# Mutational analysis of a minibinder against dTDP-4-amino-4,6-dideoxy-D-galactose acyltransferase

The target was dTDP-4-amino-4,6-dideoxy-D-galactose acyltransferase from Pseudomonadota.

Target sequence: MRHPNTGELDALQQLGFSLVEGEVDLALPVNNASDSGAVVAQETDIPALRQLASAAFAQSRFRAPWYAPDASSRFYAQWIENAVRGTFDHQCLILRAASGDIRGYVSLRELNATDARIGLLAGRGAGAELMQTALNWAYARGKTTLRVATQMGNTAALKRYIQSGANVESTAYWLYR

Starting binder sequence: EEEVLEEAGKEIEEVLTAKEIEKHLSKEERKIYRLMIASLKYSEIVFYIGIENGKLRARIRFFRNLEKREDREDQ

The two are predicted to dock like this:
């Protein structure tokens, strides 16, 4: 009836740490998914992608009182720009609507010989297509496992990933003092 | 519509040794910390404390090992 993580969390709180956020890490087996029509983002896409990513997260660990009010927006905008440039995540793929507007995006990186990881994934009604994009990207690179993480409270993302065949591999907590 | 919490692009973190961590703690807090560290003997928990944005940050990670309880191998 005791949980191992309860004792450690209690100790951290006695040490003055505050619970900030829970995360869930998931893994999916890689398969050769159908072509979603995604294209590689170009540097000319960066301003639009930065604006989309800066607006993307309503709740993150980069919030007051631990961070400045705009820290979350700046963090995610920089992340997607780095992904387009390949300087941290290795590539950013985008789905366009018929209008030419960006309908969804996913950034991806290779972790090791067997694993790839989703960095950022967002889109309006594009979740399944973006998952197909990520699986196909990983498959083309010889990977067998695709990894993704999300906030514990992001039940929509969790549902999407589980419906796509993901299994939970770990949970984590951030605490700040 | 939905966002994914990403791990890449975290601000720079300085991971502290136990001695460095204790320098930030009072005498009574060190007792608590040492007891906590002694209890983290299971491989199913990964834990670190570092500095991020000028403050102490802790991350404690729990792996999915409950299914493997019956597969707790004769080792």
């Amino acid at each position: 009836m005791r949980h191992p993580n309860t004792g450690e969390l209690d100790a951290l709180q006695q040490l003055g740490f505050s619970l900030v956020e829970g995360e869930v890490d998931l893994a999916l087996p890689v398969n050769n998914a159908s072509d979603s029509g995604a294209v590689v983002a170009q540097e000319t896409d960066i301003p639009a992608l930065r604006q989309l990513a800066s607006a993307a997260f309503a709740q993150s660990r980069f919030r007051a009182p631990w961070y400045a009010p705009d820290a979350s927006s700046r963090f995610y905008a920089q992340w997607i720009e780095n992904a387009v440039r390949g300087t941290f995540d290795h590539q950013c793929l985008i789905l366009r609507a018929a209008s030419g507007d960006i309908r969804g995006y996913v950034s991806l990186r290779e972790l090791n010989a067997t694993d790839a990881r989703i960095g950022l994934l967002a889109g309006r009604g594009a979740g399944a297509e973006l998952m197909q994009t990520a699986l196909n990207w990983a498959y083309a690179r010889g990977k067998t496992t695709l990894r993704v993480a999300t906030q514990m409270g992001n039940t929509a993302a969790l549902k999407r990933y589980i419906q796509s065949g993901a299994n939970v591999e770990s949970t984590a907590y951030w605490l700040y003092r | 519509e939905e966002e994914v919490l990403e791990e890449a692009g975290k601000e720079i973190e300085e991971v502290l040794t136990a001695k460095e961590i204790e320098k930030h703690l009072s005498k009574e807090e060190r007792k608590i910390y040492r007891l906590m560290i002694a209890s983290l003997k299971y491989s199913e928990i990964v834990f670190y404390i570092g500095i991020e944005n000028g403050k102490l940050r802790a991350r404690i990670r729990f792996f999915r090992n409950l299914e493997k309880r019956e597969d707790r191998e004769d080792q």

All structures and binding effects described here were predicted by computation rather than measured.

## The amino terminus and the pairing strand

The first round introduced E1R at the binder's amino terminus, where Glu1 had no stable target contact. There was reason to expect binding neither stronger nor weaker than that of the starting design, which remained the baseline. Arg1 was equally unengaged, which probably made its charge unimportant.

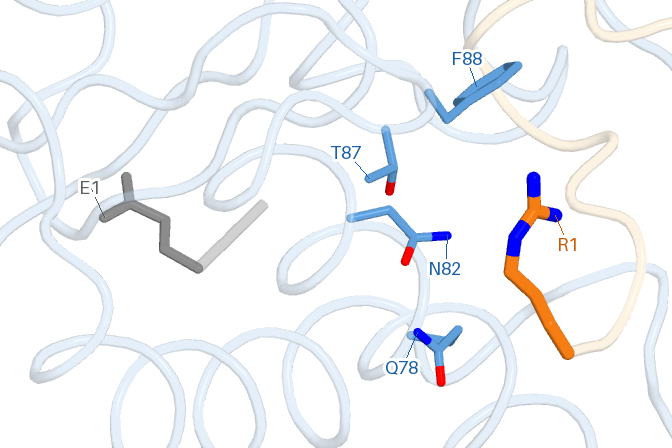
E1R near target Gln78, Asn82, Thr87 and Phe88, with the old side chain gray, the new one orange and target residues blue. These views use one predicted model apiece and draw its polar contacts as dashes; only those that persist from model to model count as bonds in the text.

F63L altered the binder's third strand, which paired with a target strand and placed Phe63 against target Ser170. With this mutation, the binder was predicted to bind about equally well. Leu63 only grazed target Glu169 and Ser170, suggesting that the ring's packing was dispensable.

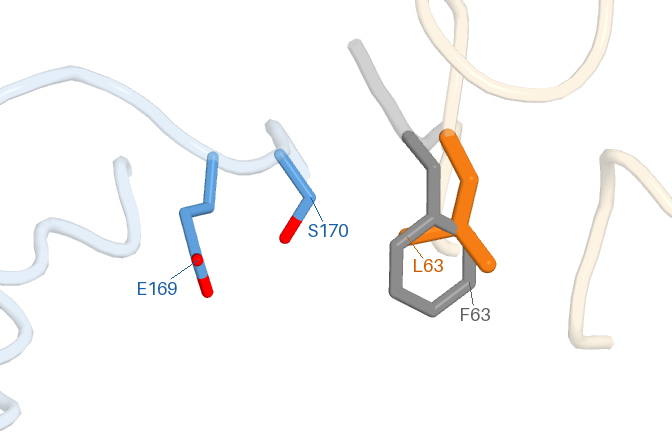
F63L beside target Glu169 and Ser170.

E6D shortened a binder loop residue lying against target Trp79 and Gly119. The computed effect on binding was neutral. Asp6 kept no lasting contact, so the original packing probably contributed little.

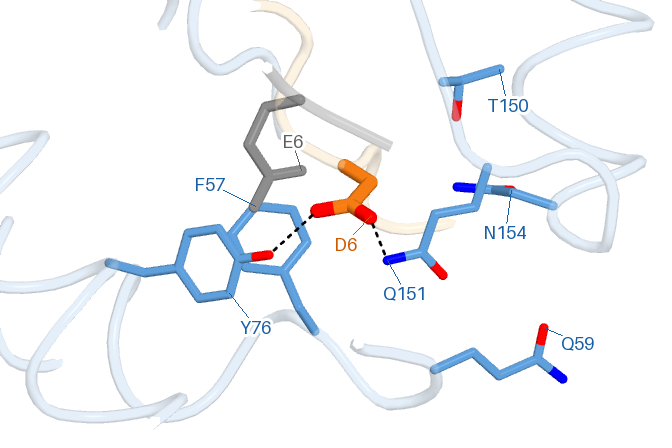
E6D with target residues including Phe57, Gln59 and Tyr76.

## The helical face

In the binder's second helix, E29D replaced a glutamate that rested on target Leu15 and formed a salt bridge with target Arg177. The E29D form was predicted to grip the target far less tightly and was discarded. It could not be placed reliably on the target. Aspartate keeps the charge but is one methylene shorter, so reach may have been critical.

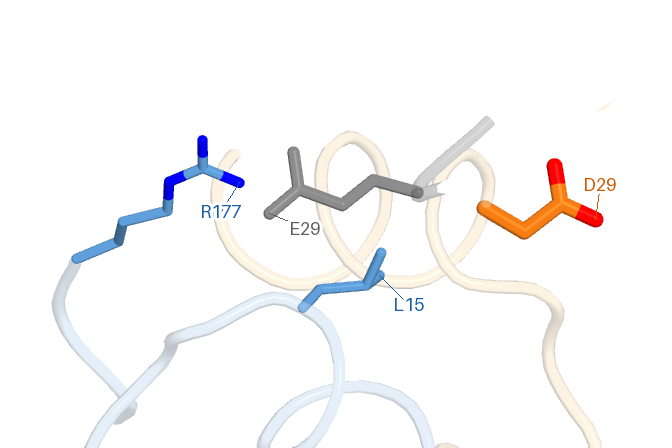
E29D overlaid on the baseline pose, with target Leu15 and Arg177.

In the same helix, M36R replaced a methionine nestled against target Glu8, Ala11 and Leu12. The prediction for this variant was essentially unchanged binding. In a shifted pose, Arg36 touched target Ala11 and hydrogen-bonded to target Gln14 and the Gly7 backbone. Binder Ile37 gained target Ala11 and Leu12, while binder Ile32 lost Ala11. These exchanges may have balanced out.

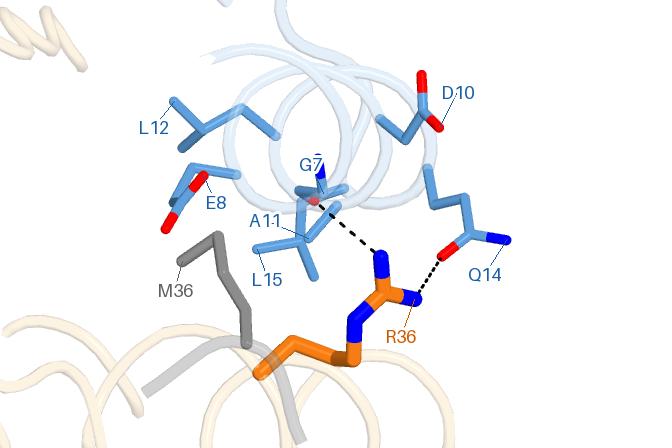
M36R with target residues including Gly7, Ala11 and Gln14.

## The amino-terminal loop and the strands

E13N removed a charge from the binder's first strand, where Glu13 had no consistent target partner. Through this mutation, predicted affinity held steady. Asn13 also lacked a partner, and a new hydrogen bond from binder Arg57 to the backbone of target Arg177 brought no evident benefit.

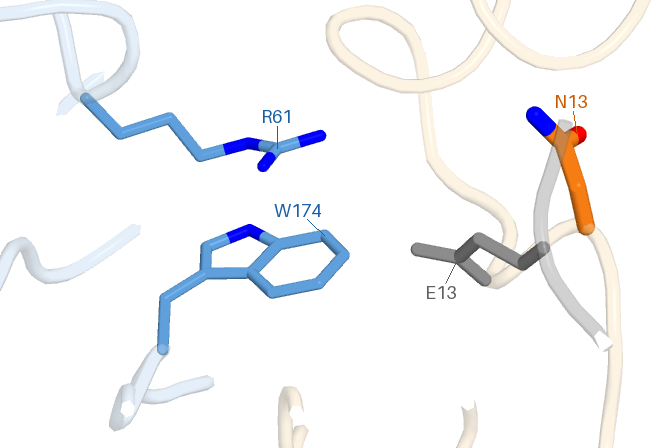
E13N near target Arg61 and Trp174.

E2R reversed the charge of binder Glu2, a loop residue without a settled target contact. There was reason to expect little change in binding. Arg2 likewise stayed free, presumably too distant to matter.

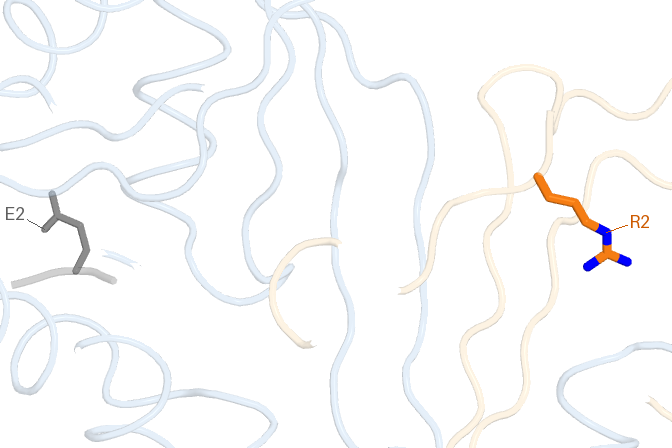
E2R, with no target residue close enough to be drawn.

A8Y enlarged a binder loop alanine that touched target Trp79 and Phe88. With tyrosine there, the binder was expected to bind about as well as before. Tyr8 lay against target Phe75 instead, apparently trading one aromatic surface for another.

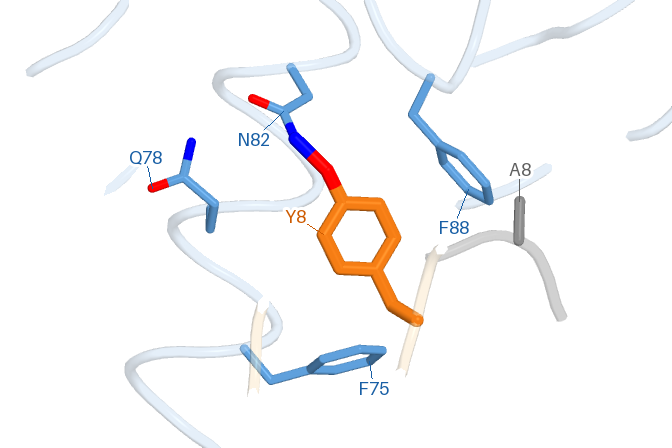
A8Y with target Phe75, Gln78, Asn82 and Phe88.

In the binder's second strand, I45F replaced an isoleucine that only brushed target Glu8. The modelled effect on binding was neutral. Phe45 made fuller contact with Glu8, but a nonpolar ring probably gained little against a charged residue.

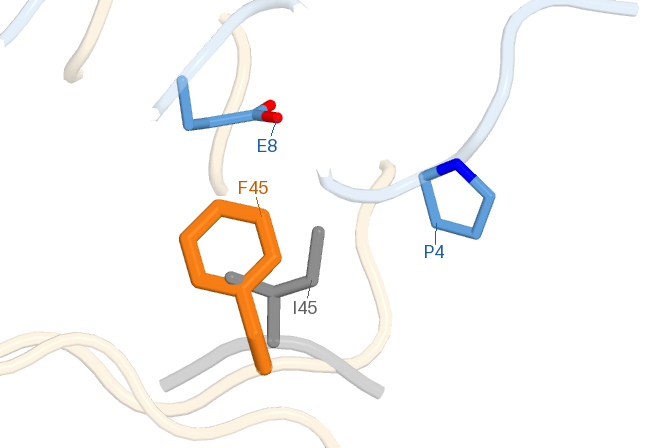
I45F beside target Pro4 and Glu8.

R57I, still made on the starting design, replaced a third-strand arginine lying against target Tyr176. This form was predicted to grip the target more tightly and became the baseline. Ile57 contacted both Trp174 and Tyr176 of the target, and binder Val4 reached target Gly119. Isoleucine is hydrophobic and β-branched, so it plausibly suited both the aromatic surface and the strand conformation.

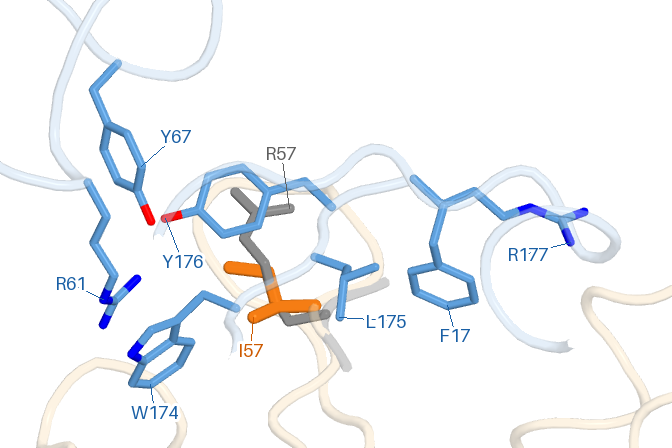
R57I with target residues including Trp174 and Tyr176.

## Packing along the helix

Y33F removed the hydroxyl from binder Tyr33, which leaned on target Leu15 from the second helix. For this variant, computed binding was about the same as the baseline's. Phe33 retained the contact, suggesting that the ring sufficed, although binder Ala8 lost target Phe88.

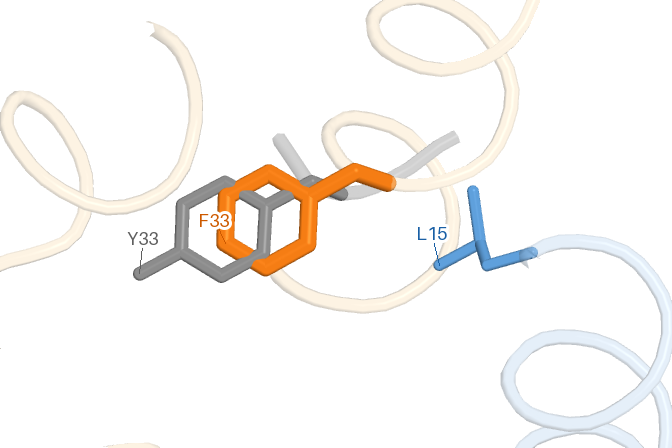
Y33F beside target Leu15.

I32V trimmed the neighboring binder residue, which touched target Ala11, Gln14 and Leu15. This modification left predicted affinity about level. Val32 kept Ala11 and Leu15, while the pose shifted and binder Val4 and Ala8 left target Gly119 and Phe88, respectively. The remaining nonpolar contacts were apparently enough. Neither helix mutation was retained.

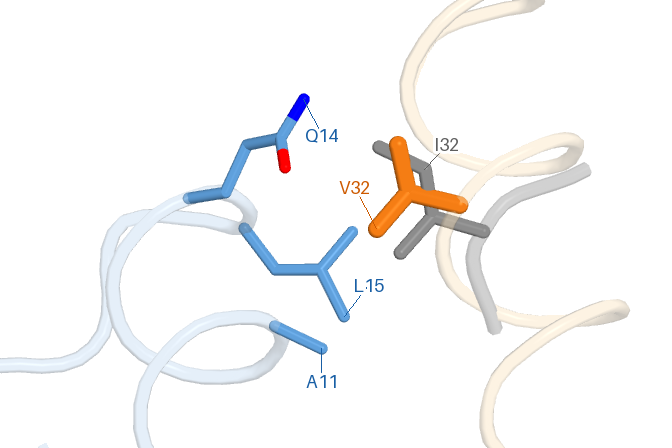
I32V with target Ala11, Gln14 and Leu15.

## The pairing strand and surrounding loops

E6N altered binder Glu6, which in this baseline touched target Trp79 and formed a salt bridge with target Arg117. There was reason to expect binding of similar strength, and the baseline stood. Asn6 hydrogen-bonded to target Arg117 and the Ile118 backbone. As the pose moved, binder Val4 exchanged target Gly119 for Leu121, binder Leu5 met target Phe57, and binder Ala8 lost target Phe88. Together with E6D, this suggested a loop with several comparable arrangements.

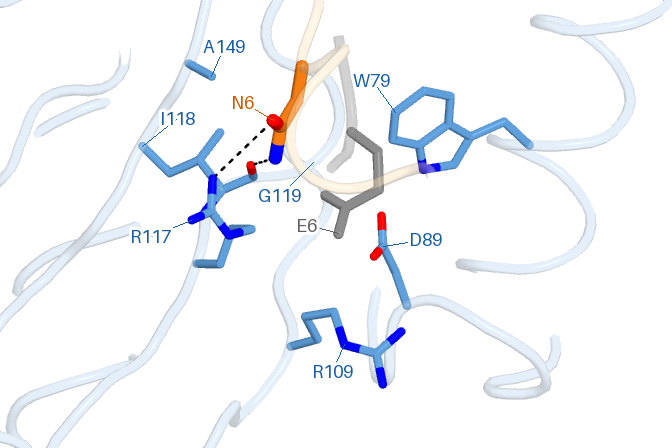
E6N with target residues including Trp79, Arg117 and Ile118.

A58Q lengthened a third-strand alanine that touched target Phe17 and shared a backbone hydrogen bond with target Leu175. With glutamine there, the binder was predicted to bind far worse, and the mutation was dropped. No dependable pose emerged. A longer, polar side chain may have had no room beside Phe17 without prying the paired strands apart.

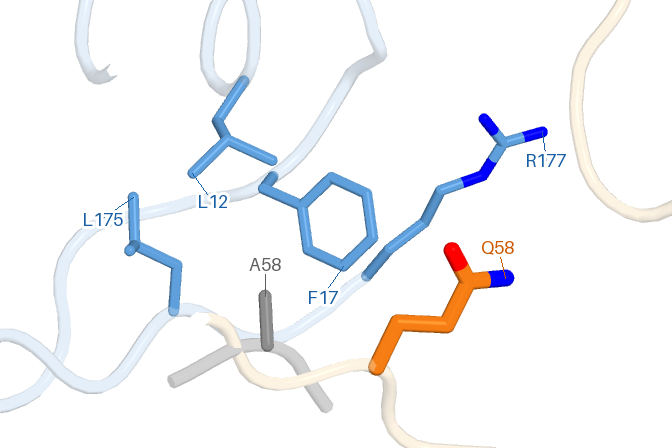
A58Q overlaid on the baseline pose, with target Leu12, Phe17, Leu175 and Arg177.

N53H changed the binder loop preceding that strand, where Asn53 hydrogen-bonded to the backbone of target Trp66 and lay against target Tyr67. The predicted effect on binding was positive, and N53H joined R57I in the baseline. His53 kept the Tyr67 contact without the backbone bond. The pose shifted, bringing binder Glu7 onto target Trp79 and separating binder Val4 and Ala8 from target Gly119 and Phe88. An imidazole ring may have complemented tyrosine better than an amide did, though the rearrangement could also have contributed.

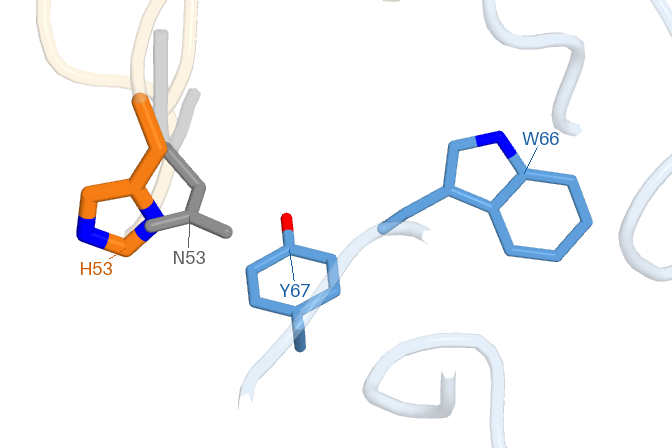
N53H beside target Trp66 and Tyr67.

F63Q revisited binder Phe63, still resting on target Ser170. The F63Q form was modelled as gripping the target more tightly and became the baseline. Like leucine earlier, Gln63 merely skimmed target Glu169 and Ser170, so local contacts did not explain the gain. In a shifted pose, binder Ile12 moved from target Trp174 to Phe62 and Phe75, and binder Ala8 regained target Phe88. Binder Tyr33 and Ile45 lost target Leu15 and Glu8, respectively. A polar residue may have favored this arrangement, although leucine had been tested in a different background.

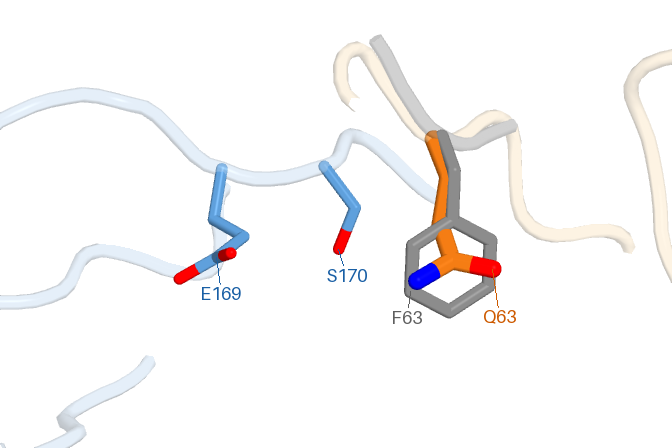
F63Q beside target Glu169 and Ser170.

E11A truncated binder Glu11, a loop residue with no persistent target contact. The prediction for this variant was far weaker binding, and it was set aside. Ala11 touched target Phe62, but the pose shifted: binder Ile12 lost target Phe62 and Phe75, and binder Glu13 lost its salt bridge with target Arg61. Binder Tyr33 and Ile45 recovered their earlier contacts and binder Ser39 hydrogen-bonded to target Glu8, evidently without compensating. Glu11 may have helped position its neighbors by preferring solvent to the aromatic surface.

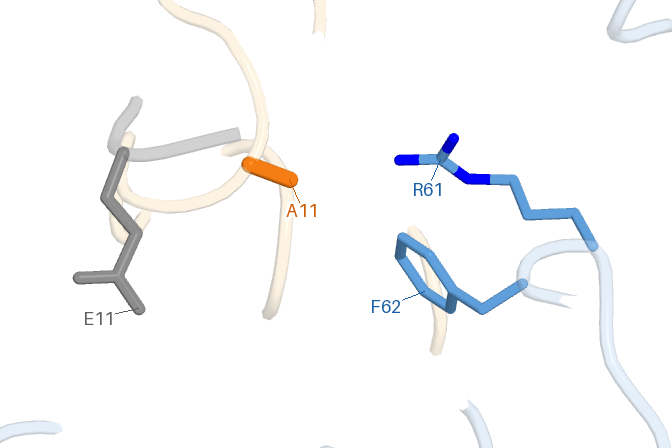
E11A near target Arg61 and Phe62.

## The interface as a whole

The best design combined R57I, N53H and F63Q. Its interface was confidently modelled, and it was predicted to bind far better than the starting design.

Final binder sequence: EEEVLEEAGKEIEEVLTAKEIEKHLSKEERKIYRLMIASLKYSEIVFYIGIEHGKLIARIRFQRNLEKREDREDQ

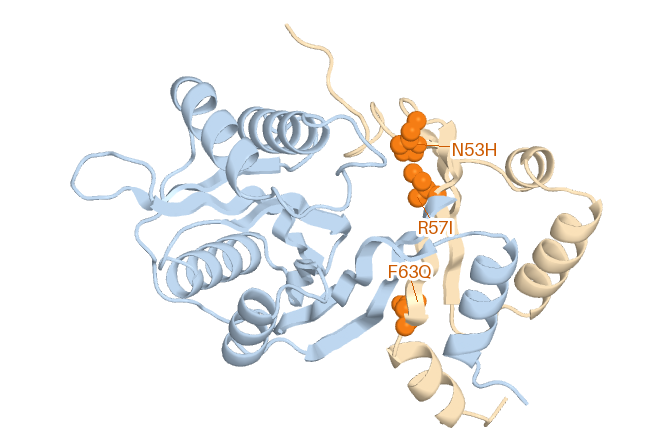
The final complex, with the target pale blue, the binder pale orange and the mutated side chains as orange spheres.

The predictions favored a binder strand whose Leu56, Ala58, Ile60, Phe62 and Arg64 paired through their backbones with target Arg177, Leu175, Tyr173, Thr171 and Glu169. Along it, they preferred a small residue at 58 beside target Phe17, a branched hydrophobe at 57 over target Trp174 and Tyr176, and polar glutamine at 63. Binder Arg59 added a salt bridge with target Glu23, and histidine was preferred at 53, against target Trp66 and Tyr67.

On the binder helix, they favored glutamate's reach at 29 toward target Arg177, while nonpolar packing at 32 and 33 tolerated conservative changes. Elsewhere they favored keeping binder Glu11, with Ile12 against target Phe62 and Phe75 and Glu13 paired with target Arg61. Charge reversals at the amino terminus and larger rings at 8 or 45 offered no predicted gain. The changes to avoid were shortening binder Glu29, placing a long polar side chain at 58, and reducing Glu11 to alanine, despite its lack of a direct target contact.